Substitutions in a minibinder against translation initiation factor IF-1

The binder covers a largely basic face of IF-1 from the Patescibacteria group, made up of a short helix and the strands and loops beside it. No experiment backs what follows: the structures and the binding outcomes are all predictions.

Target: MSDQKQKEDGTIIDALPDTKFKVKLNDGREILAYLAGKMRINYIKVMIGDKVTLELSPDGTKGRIIFRK

Starting binder, 92 residues: SPSLERKMKIVAEIDEFFKAALETDDLDELADILDNIQDRADELSSEVARIINRQIDKIARASKSERPKYIKIGLELVPVVAEIVEEEEANQ

The two are predicted to dock like this:
Amino acid sequence: MSDQKQKEDGTIIDALPDTKFKVKLNDGREILAYLAGKMRINYIKVMIGDKVTLELSPDGTKGRIIFRK
Amino acid sequence: SPSLERKMKIVAEIDEFFKAALETDDLDELADILDNIQDRADELSSEVARIINRQIDKIARASKSERPKYIKIGLELVPVVAEIVEEEEANQ
């Protein structure tokens, strides 16, 4: 069975405590997300207004930010 | 209870991921391990997810020489996570 993760684009709309973010996806959903390990290791930060790409959880309710555009 | 047993299995998996993080010199592998830890913590509760997110951030930002110290702190947090899970299940 394929385990390819669903990727979506969105915009950071809020920065929450403990390095979590609220992201508005291009399809209109608002989800909670955190930075992927690769971004953390490379000291990449995001802020409100940034356009990002996320990997979504299987149920689509959470995300991992993998890229800042 | 079956719910508690499942969650304690997840806690044990988090412990094993921290141990794997200590053994790798590969930053790509480390990044994947940290993502796995966060995913498992998210299945437990928002409080555990928050504690774990903070610790994996410290691991990821650490210099190569200091990284083992922060991973070992992650291992020391596993019993704390277990206790939180037990308390949350008792209050369900």

Binder helix 2 runs past the target's Y34, G37, K38, I41, K62 and R64, while helix 3 faces its D18 and R40. Each mutant is made from the working design, the best one so far, and compared with it.

The first mutant is R50Q, in helix 3, where the arginine only grazes target D18. The substitution is computed to be neutral and is not kept. Glutamine sits at the edge of target D18 and K20, and binder N53 and R54 pick up contacts with target T19 and D18. One marginal side chain seems to have replaced another.

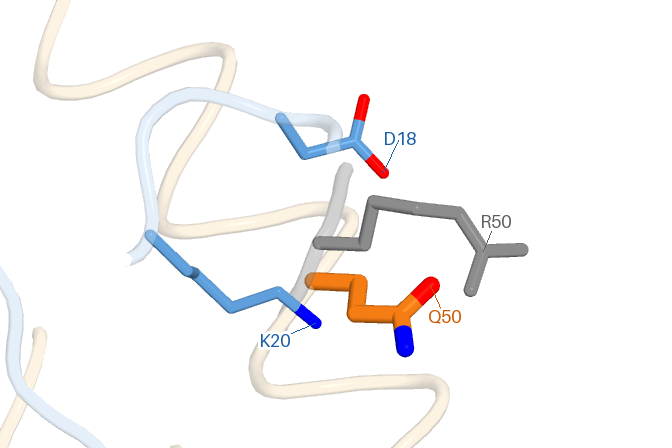
R50Q beside target D18 and K20, with the old side chain gray, the new one orange and target residues blue. Here and below, any dashes link polar atoms that lie close in one sampled model; only those that persist from model to model count as bonds in the text.

Next come L27V, D35N, R54H and D57N together. Binder L27 packs against target I41, D35 hydrogen-bonds to the backbone of target G37 and pairs with target R64, and R54 and D57 form salt bridges with target D18 and R40. The modelled interface deteriorates. V27 still meets I41, N35 keeps the G37 bond and N57 hydrogen-bonds to R40, but H54 loses contact. The lost salt bridges may be the cost, despite a new one from binder D42 to target K20, though no substitution can be singled out.

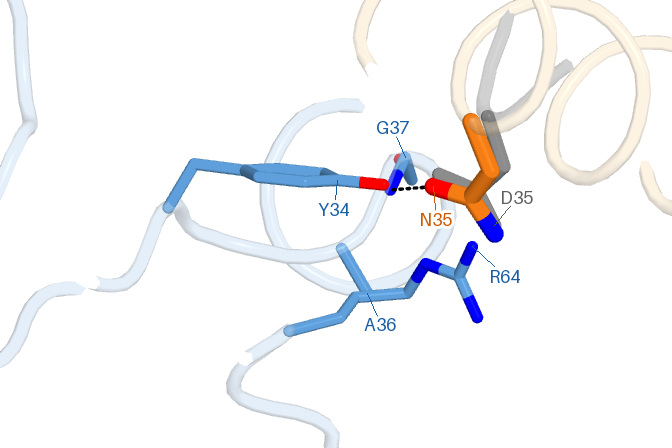
D35N with target Y34, A36, G37 and R64.

Q38M changes a helix 2 glutamine that lies against target Y34. This is computed to be favorable, and the mutant becomes the working design. Methionine packs against the same tyrosine. Its flexible, nonpolar side chain probably suits the aromatic ring better than an amide, which must give up water to sit there.

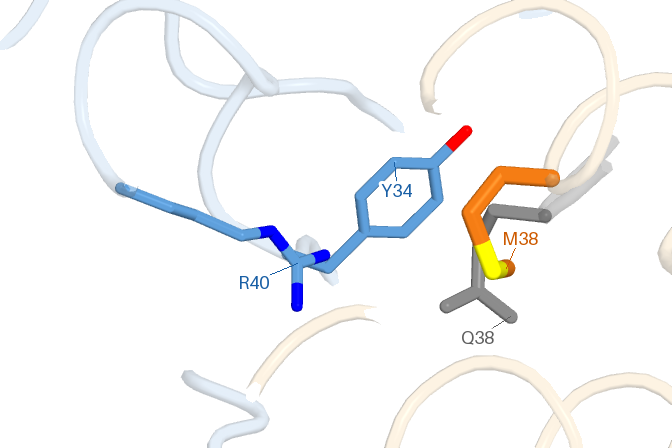
Q38M with target Y34 and R40.

The following mutant combines M38Q, D42L, R50E and D57T. Binder M38 rests on target Y34 and D42 on target K62, while R50 and D57 pair with target D18 and R40 in this model. The combination is computed to be unfavorable. L42 reaches both Y34 and K62, E50 pairs with target K20 but approaches the like-charged D18, and T57 holds R40 by a hydrogen bond. Giving up the methionine plausibly contributes, and could mask a useful substitution among the others.

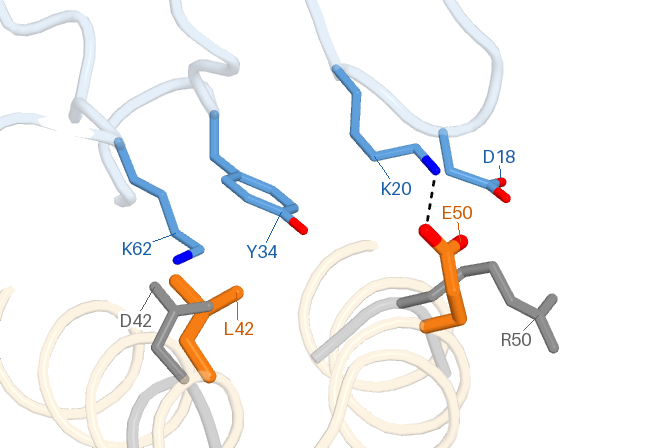
D42L and R50E with target D18, K20, Y34 and K62.

A62M enlarges a binder loop residue that just brushes target Y43. The modelled interface is essentially unchanged, so alanine stays. Methionine finds no lasting partner, which suggests that extra bulk here has little to pack against.

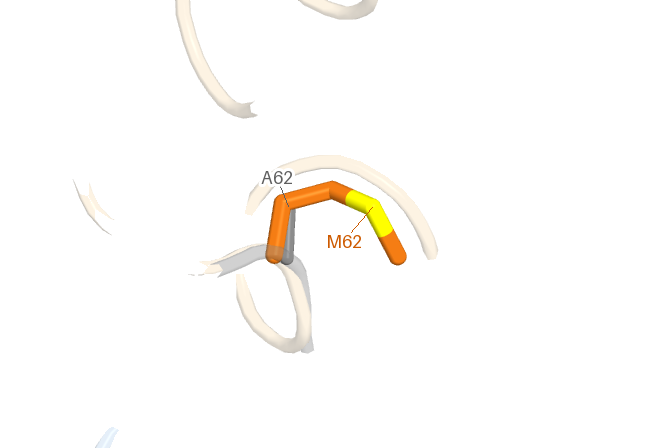
A62M, with no target residue near enough to draw.

D35Y replaces the helix 2 aspartate that links to the target's G37 backbone and R64. It is computed to be strongly unfavorable. The mutant cannot be placed reliably on the target, so its contacts are unknown. Tyrosine removes the charge facing R64 and likely needs more room than this close approach to the backbone allows.

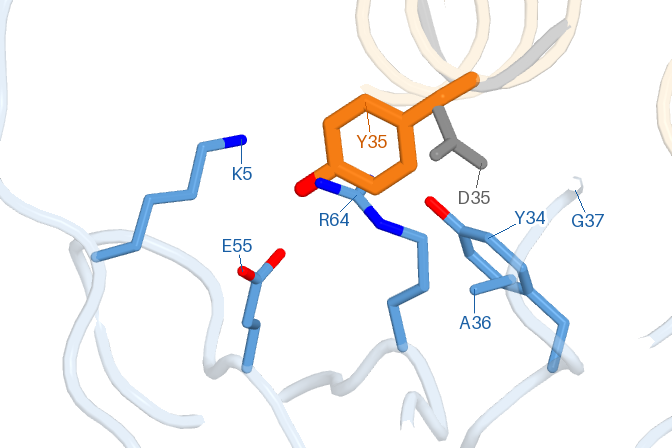
D35Y laid onto the earlier design's pose, with target K5, Y34, A36, G37, E55 and R64.

D57E lengthens the helix 3 acid paired with target R40. The computed effect is neutral, and the working design stands. Glutamate makes the same salt bridge, so either length appears to fit, although binder R50 loses its pairing with target D18.

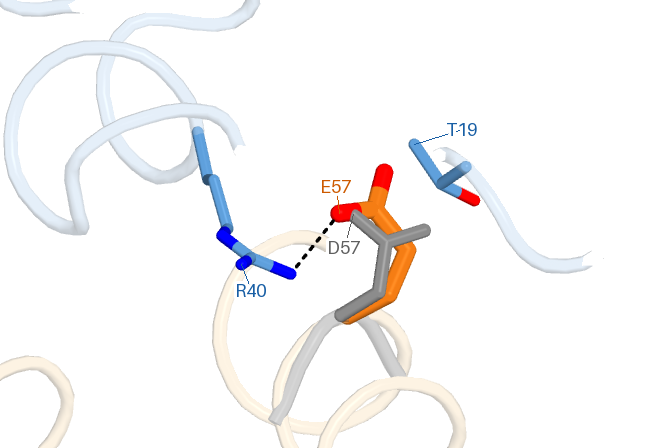
D57E with target T19 and R40.

D39E and R40K both fall in binder helix 2. D39 forms a salt bridge with target R64, whereas the binder's own R40 has no stable target contact. The modelled interface neither improves nor deteriorates, and the pair is dropped. E39 only skims R64, and binder K40 remains out of contact. The bridge from position 39 thus looks dispensable, at least with D35 still present.

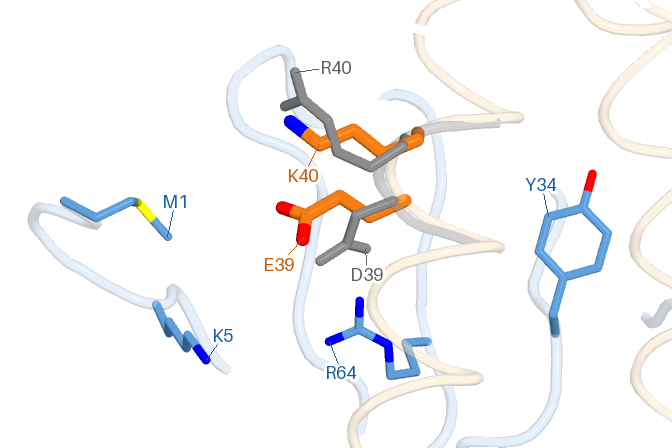
Binder D39E and R40K with target M1, K5, Y34 and R64.

D42I and D57N remove the acids that respectively lie against target K62 and pair with target R40. The modelled interface improves, and both substitutions enter the working design. I42 packs against target Y34 as well as K62, while N57 only lightly meets target T19 and R40, and the bridge from binder R50 to target D18 disappears. Added nonpolar cover on the tyrosine is an attractive explanation, but neither substitution is tested alone.

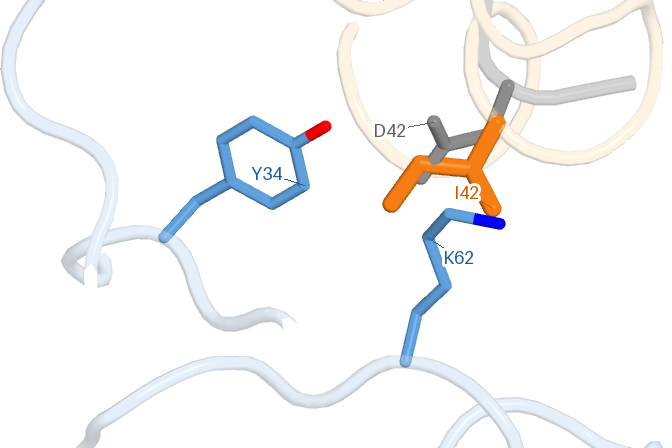
D42I with target Y34 and K62.

R50D reverses the charge of a residue now on the fringe of target D18 and K20. The substitution is computed to be favorable and is carried forward. D50 forms a salt bridge with K20, and binder R54 packs and pairs with D18. Each target charge now has an opposite partner, which likely explains the gain. Uncharged glutamine could not offer that, and the earlier glutamate came with other substitutions and lay close to D18.

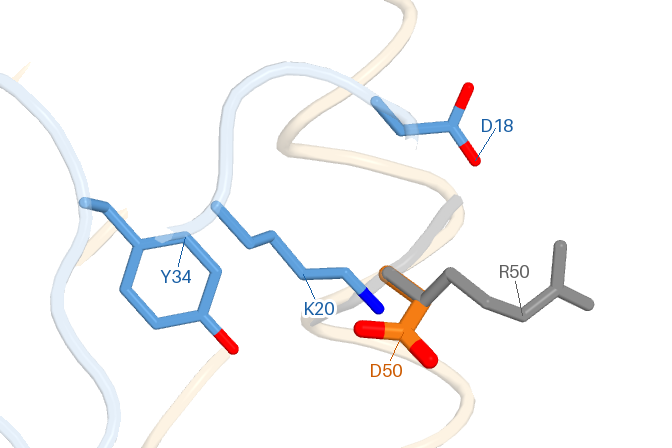
R50D with target D18, K20 and Y34.

P2L alters the start of binder helix 1, where proline has no regular contact with the target. The computed result is unchanged, and proline is retained. Leucine is likewise away from the interface.

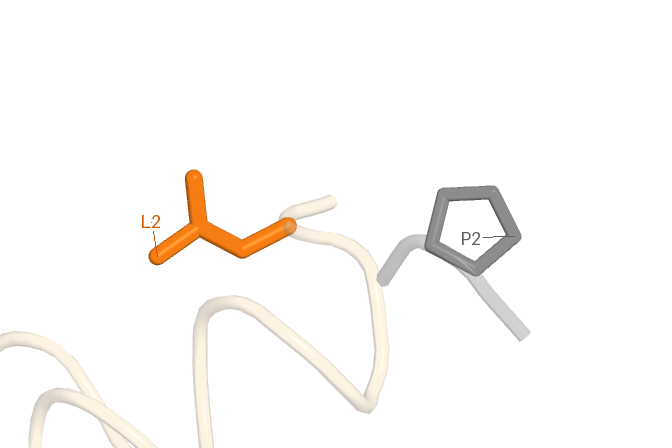
P2L with the old binder laid onto the new pose and no target residue near enough to draw.

D50R and R54K change the helix 3 residues paired with target K20 and D18. Here the modelled interface deteriorates. R50 merely grazes D18, and K54 lies against it without a salt bridge. Restoring arginine at 50 undoes the previous gain and may account for the whole loss, so the effect of lysine at 54 remains uncertain.

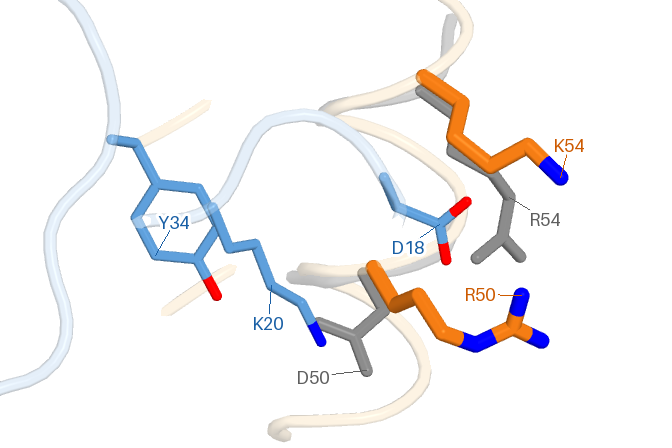
D50R and R54K with target D18, K20 and Y34.

E23A trims a helix 1 glutamate that has no consistent target partner. It is computed to make no real difference and is set aside. Alanine makes no contact either, so this charge appears to matter little to the interface.

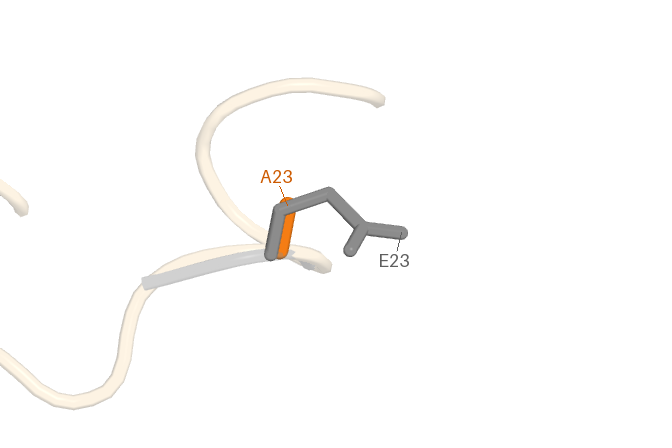
E23A, with no target residue close enough to show.

I56L reshapes a helix 3 side chain that packs against target R40. The modelled interface holds level, leaving the working design as it is. Leucine meets the same arginine, and binder L34 and R61 gain packing with target I41 and Y43. Those additions bring no evident benefit, and either isomer seems acceptable.

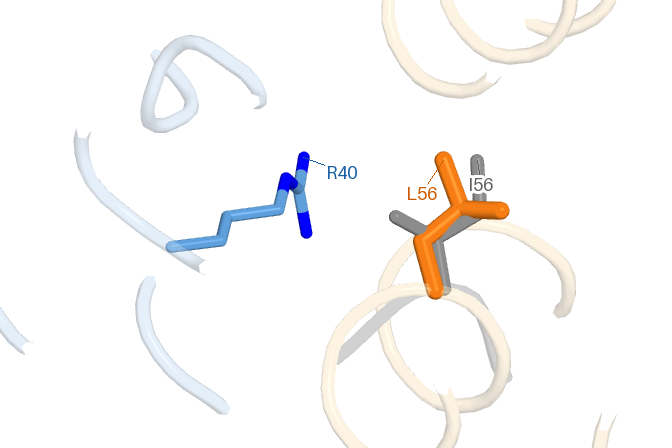
I56L beside target R40.

M38E puts an acid in place of the methionine on target Y34. The modelled interface deteriorates sharply. Glutamate still lies against the ring, but binder N53 loses its backbone hydrogen bond to target R40. Partly burying a charge is probably costly here, which fits the predicted order of methionine, then glutamine, then glutamate.

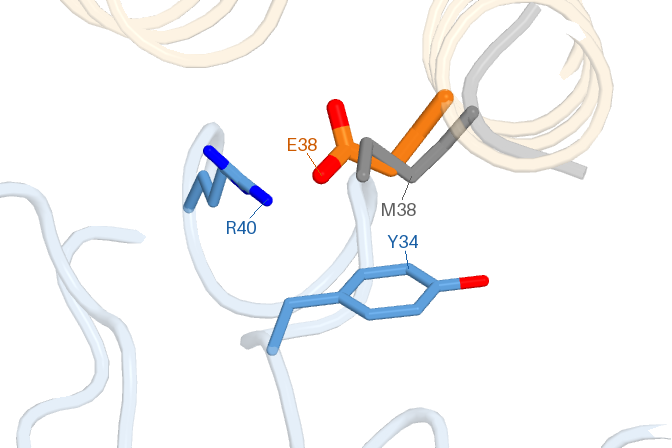
M38E with target Y34 and R40.

A49I adds bulk in helix 3, where alanine is at the margin of target Y34. The substitution is computed to be neutral and goes no further. I49 packs against target K62, and binder I42 and R61 reach target S57 and Y43, but binder N53 loses its packing on Y34. The gains and the loss may offset each other.

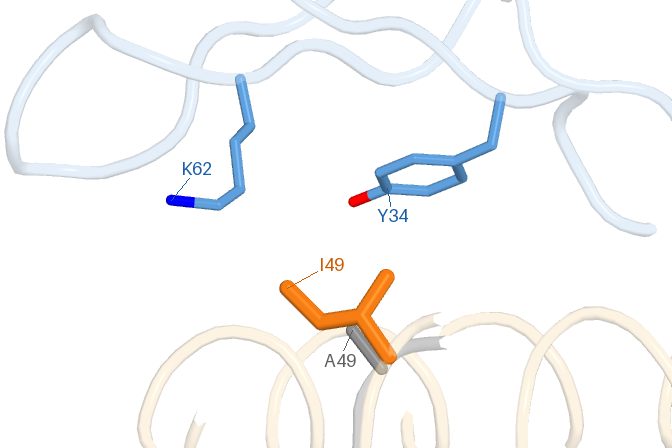
A49I with target Y34 and K62.

Another mutant carries L27I, A31Y, D50I and R61F. Binder L27 rests on target I41, A31 fits against target G37 and K38, D50 pairs with target K20, and R61 sits near the like-charged target K45. The set is computed to be highly unfavorable, and no dependable binding pose emerges. Crowding by tyrosine at 31 and loss of the acid at 50 are both plausible causes, but their effects cannot be separated from the rest.

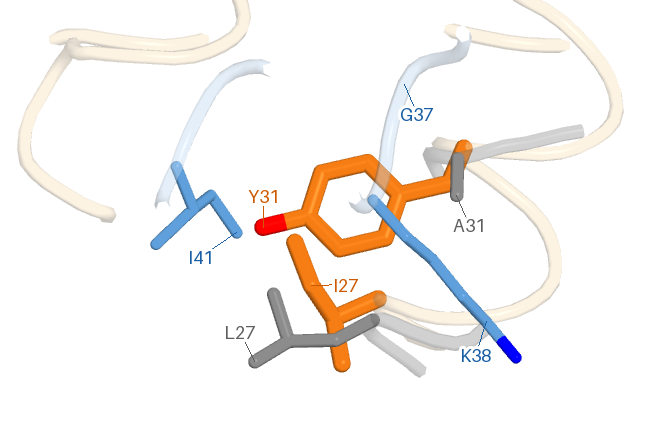
L27I and A31Y with target G37, K38 and I41.

S46D, I52M, I56L and N57W all lie in helix 3. Binder S46 skims target K62, I52 has no stable target contact, I56 packs against target R40, and N57 hydrogen-bonds to target T19 and R40 in the current model. The modelled interface improves, making this the working design. D46 forms a salt bridge with K62, and W57 packs across target T19, L35 and R40. M52 stays out of contact, L56 only brushes R40, and binder L34 meets target I41. Since I56L alone was neutral, the new charge pair and the broad indole ring are the likelier contributors, though neither is isolated.

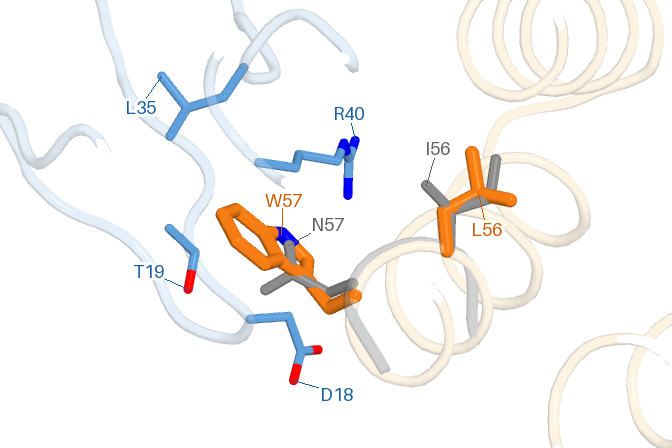
N57W and I56L with target D18, T19, L35 and R40.

D35Y is then tried on this background, where the aspartate still engages the target's G37 backbone and R64. The outcome is computed to be strongly unfavorable, again without a trustworthy pose. The gains elsewhere apparently cannot make up for a bulky, uncharged residue here.

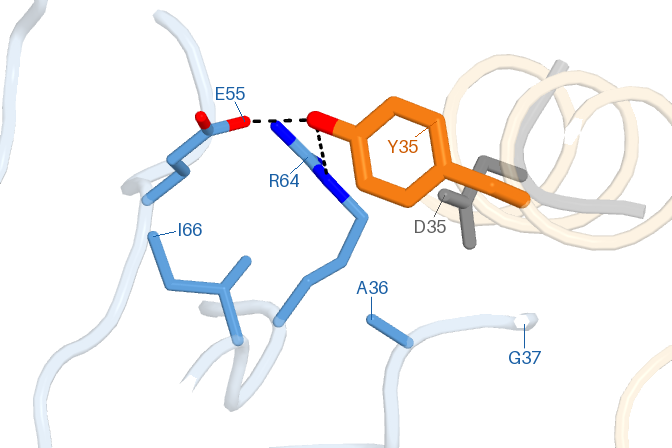
D35Y with target A36, G37, E55, R64 and I66.

The best design overall carries Q38M, D42I, S46D, R50D, I52M, I56L and D57W, the last by way of asparagine. Its interface is confidently modelled and is computed to be far more favorable than the starting one.

Final binder: SPSLERKMKIVAEIDEFFKAALETDDLDELADILDNIMDRAIELSDEVADIMNRQLWKIARASKSERPKYIKIGLELVPVVAEIVEEEEANQ

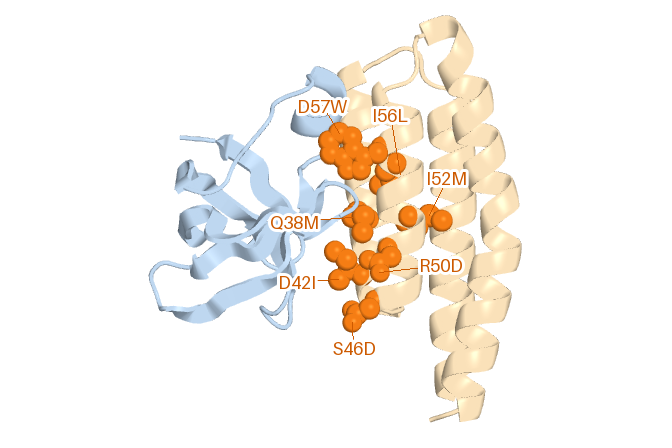
The final complex, with the target pale blue, the binder pale orange and side chains that differ from the start as orange spheres.

For this target, the predictions favor nonpolar cover on Y34, with acids placed to meet the surrounding basic residues. The clearest preferences, each shown by a single substitution, are binder D35 against the target's G37 backbone and R64, M38 on target Y34, and D50 opposite target K20. Binder I42 on target Y34 and K62, D46 paired with K62, and W57 across target T19, L35 and R40 are favored too, but only as parts of combinations.

The rest of the modelled interface uses binder L27, L30 and L34 around target I41, small alanines at 31 and 60 against the target's helix, D39 toward target K5 and R64, N53 hydrogen-bonded to target D18 and R40, and R54 paired with D18. The predictions argue against tyrosine at binder position 35, an acid at 38 and a return to arginine at 50, and more tentatively against bulk at 31. Substitutions away from the contact surface, as at binder positions 2 and 23, offer no computed gain.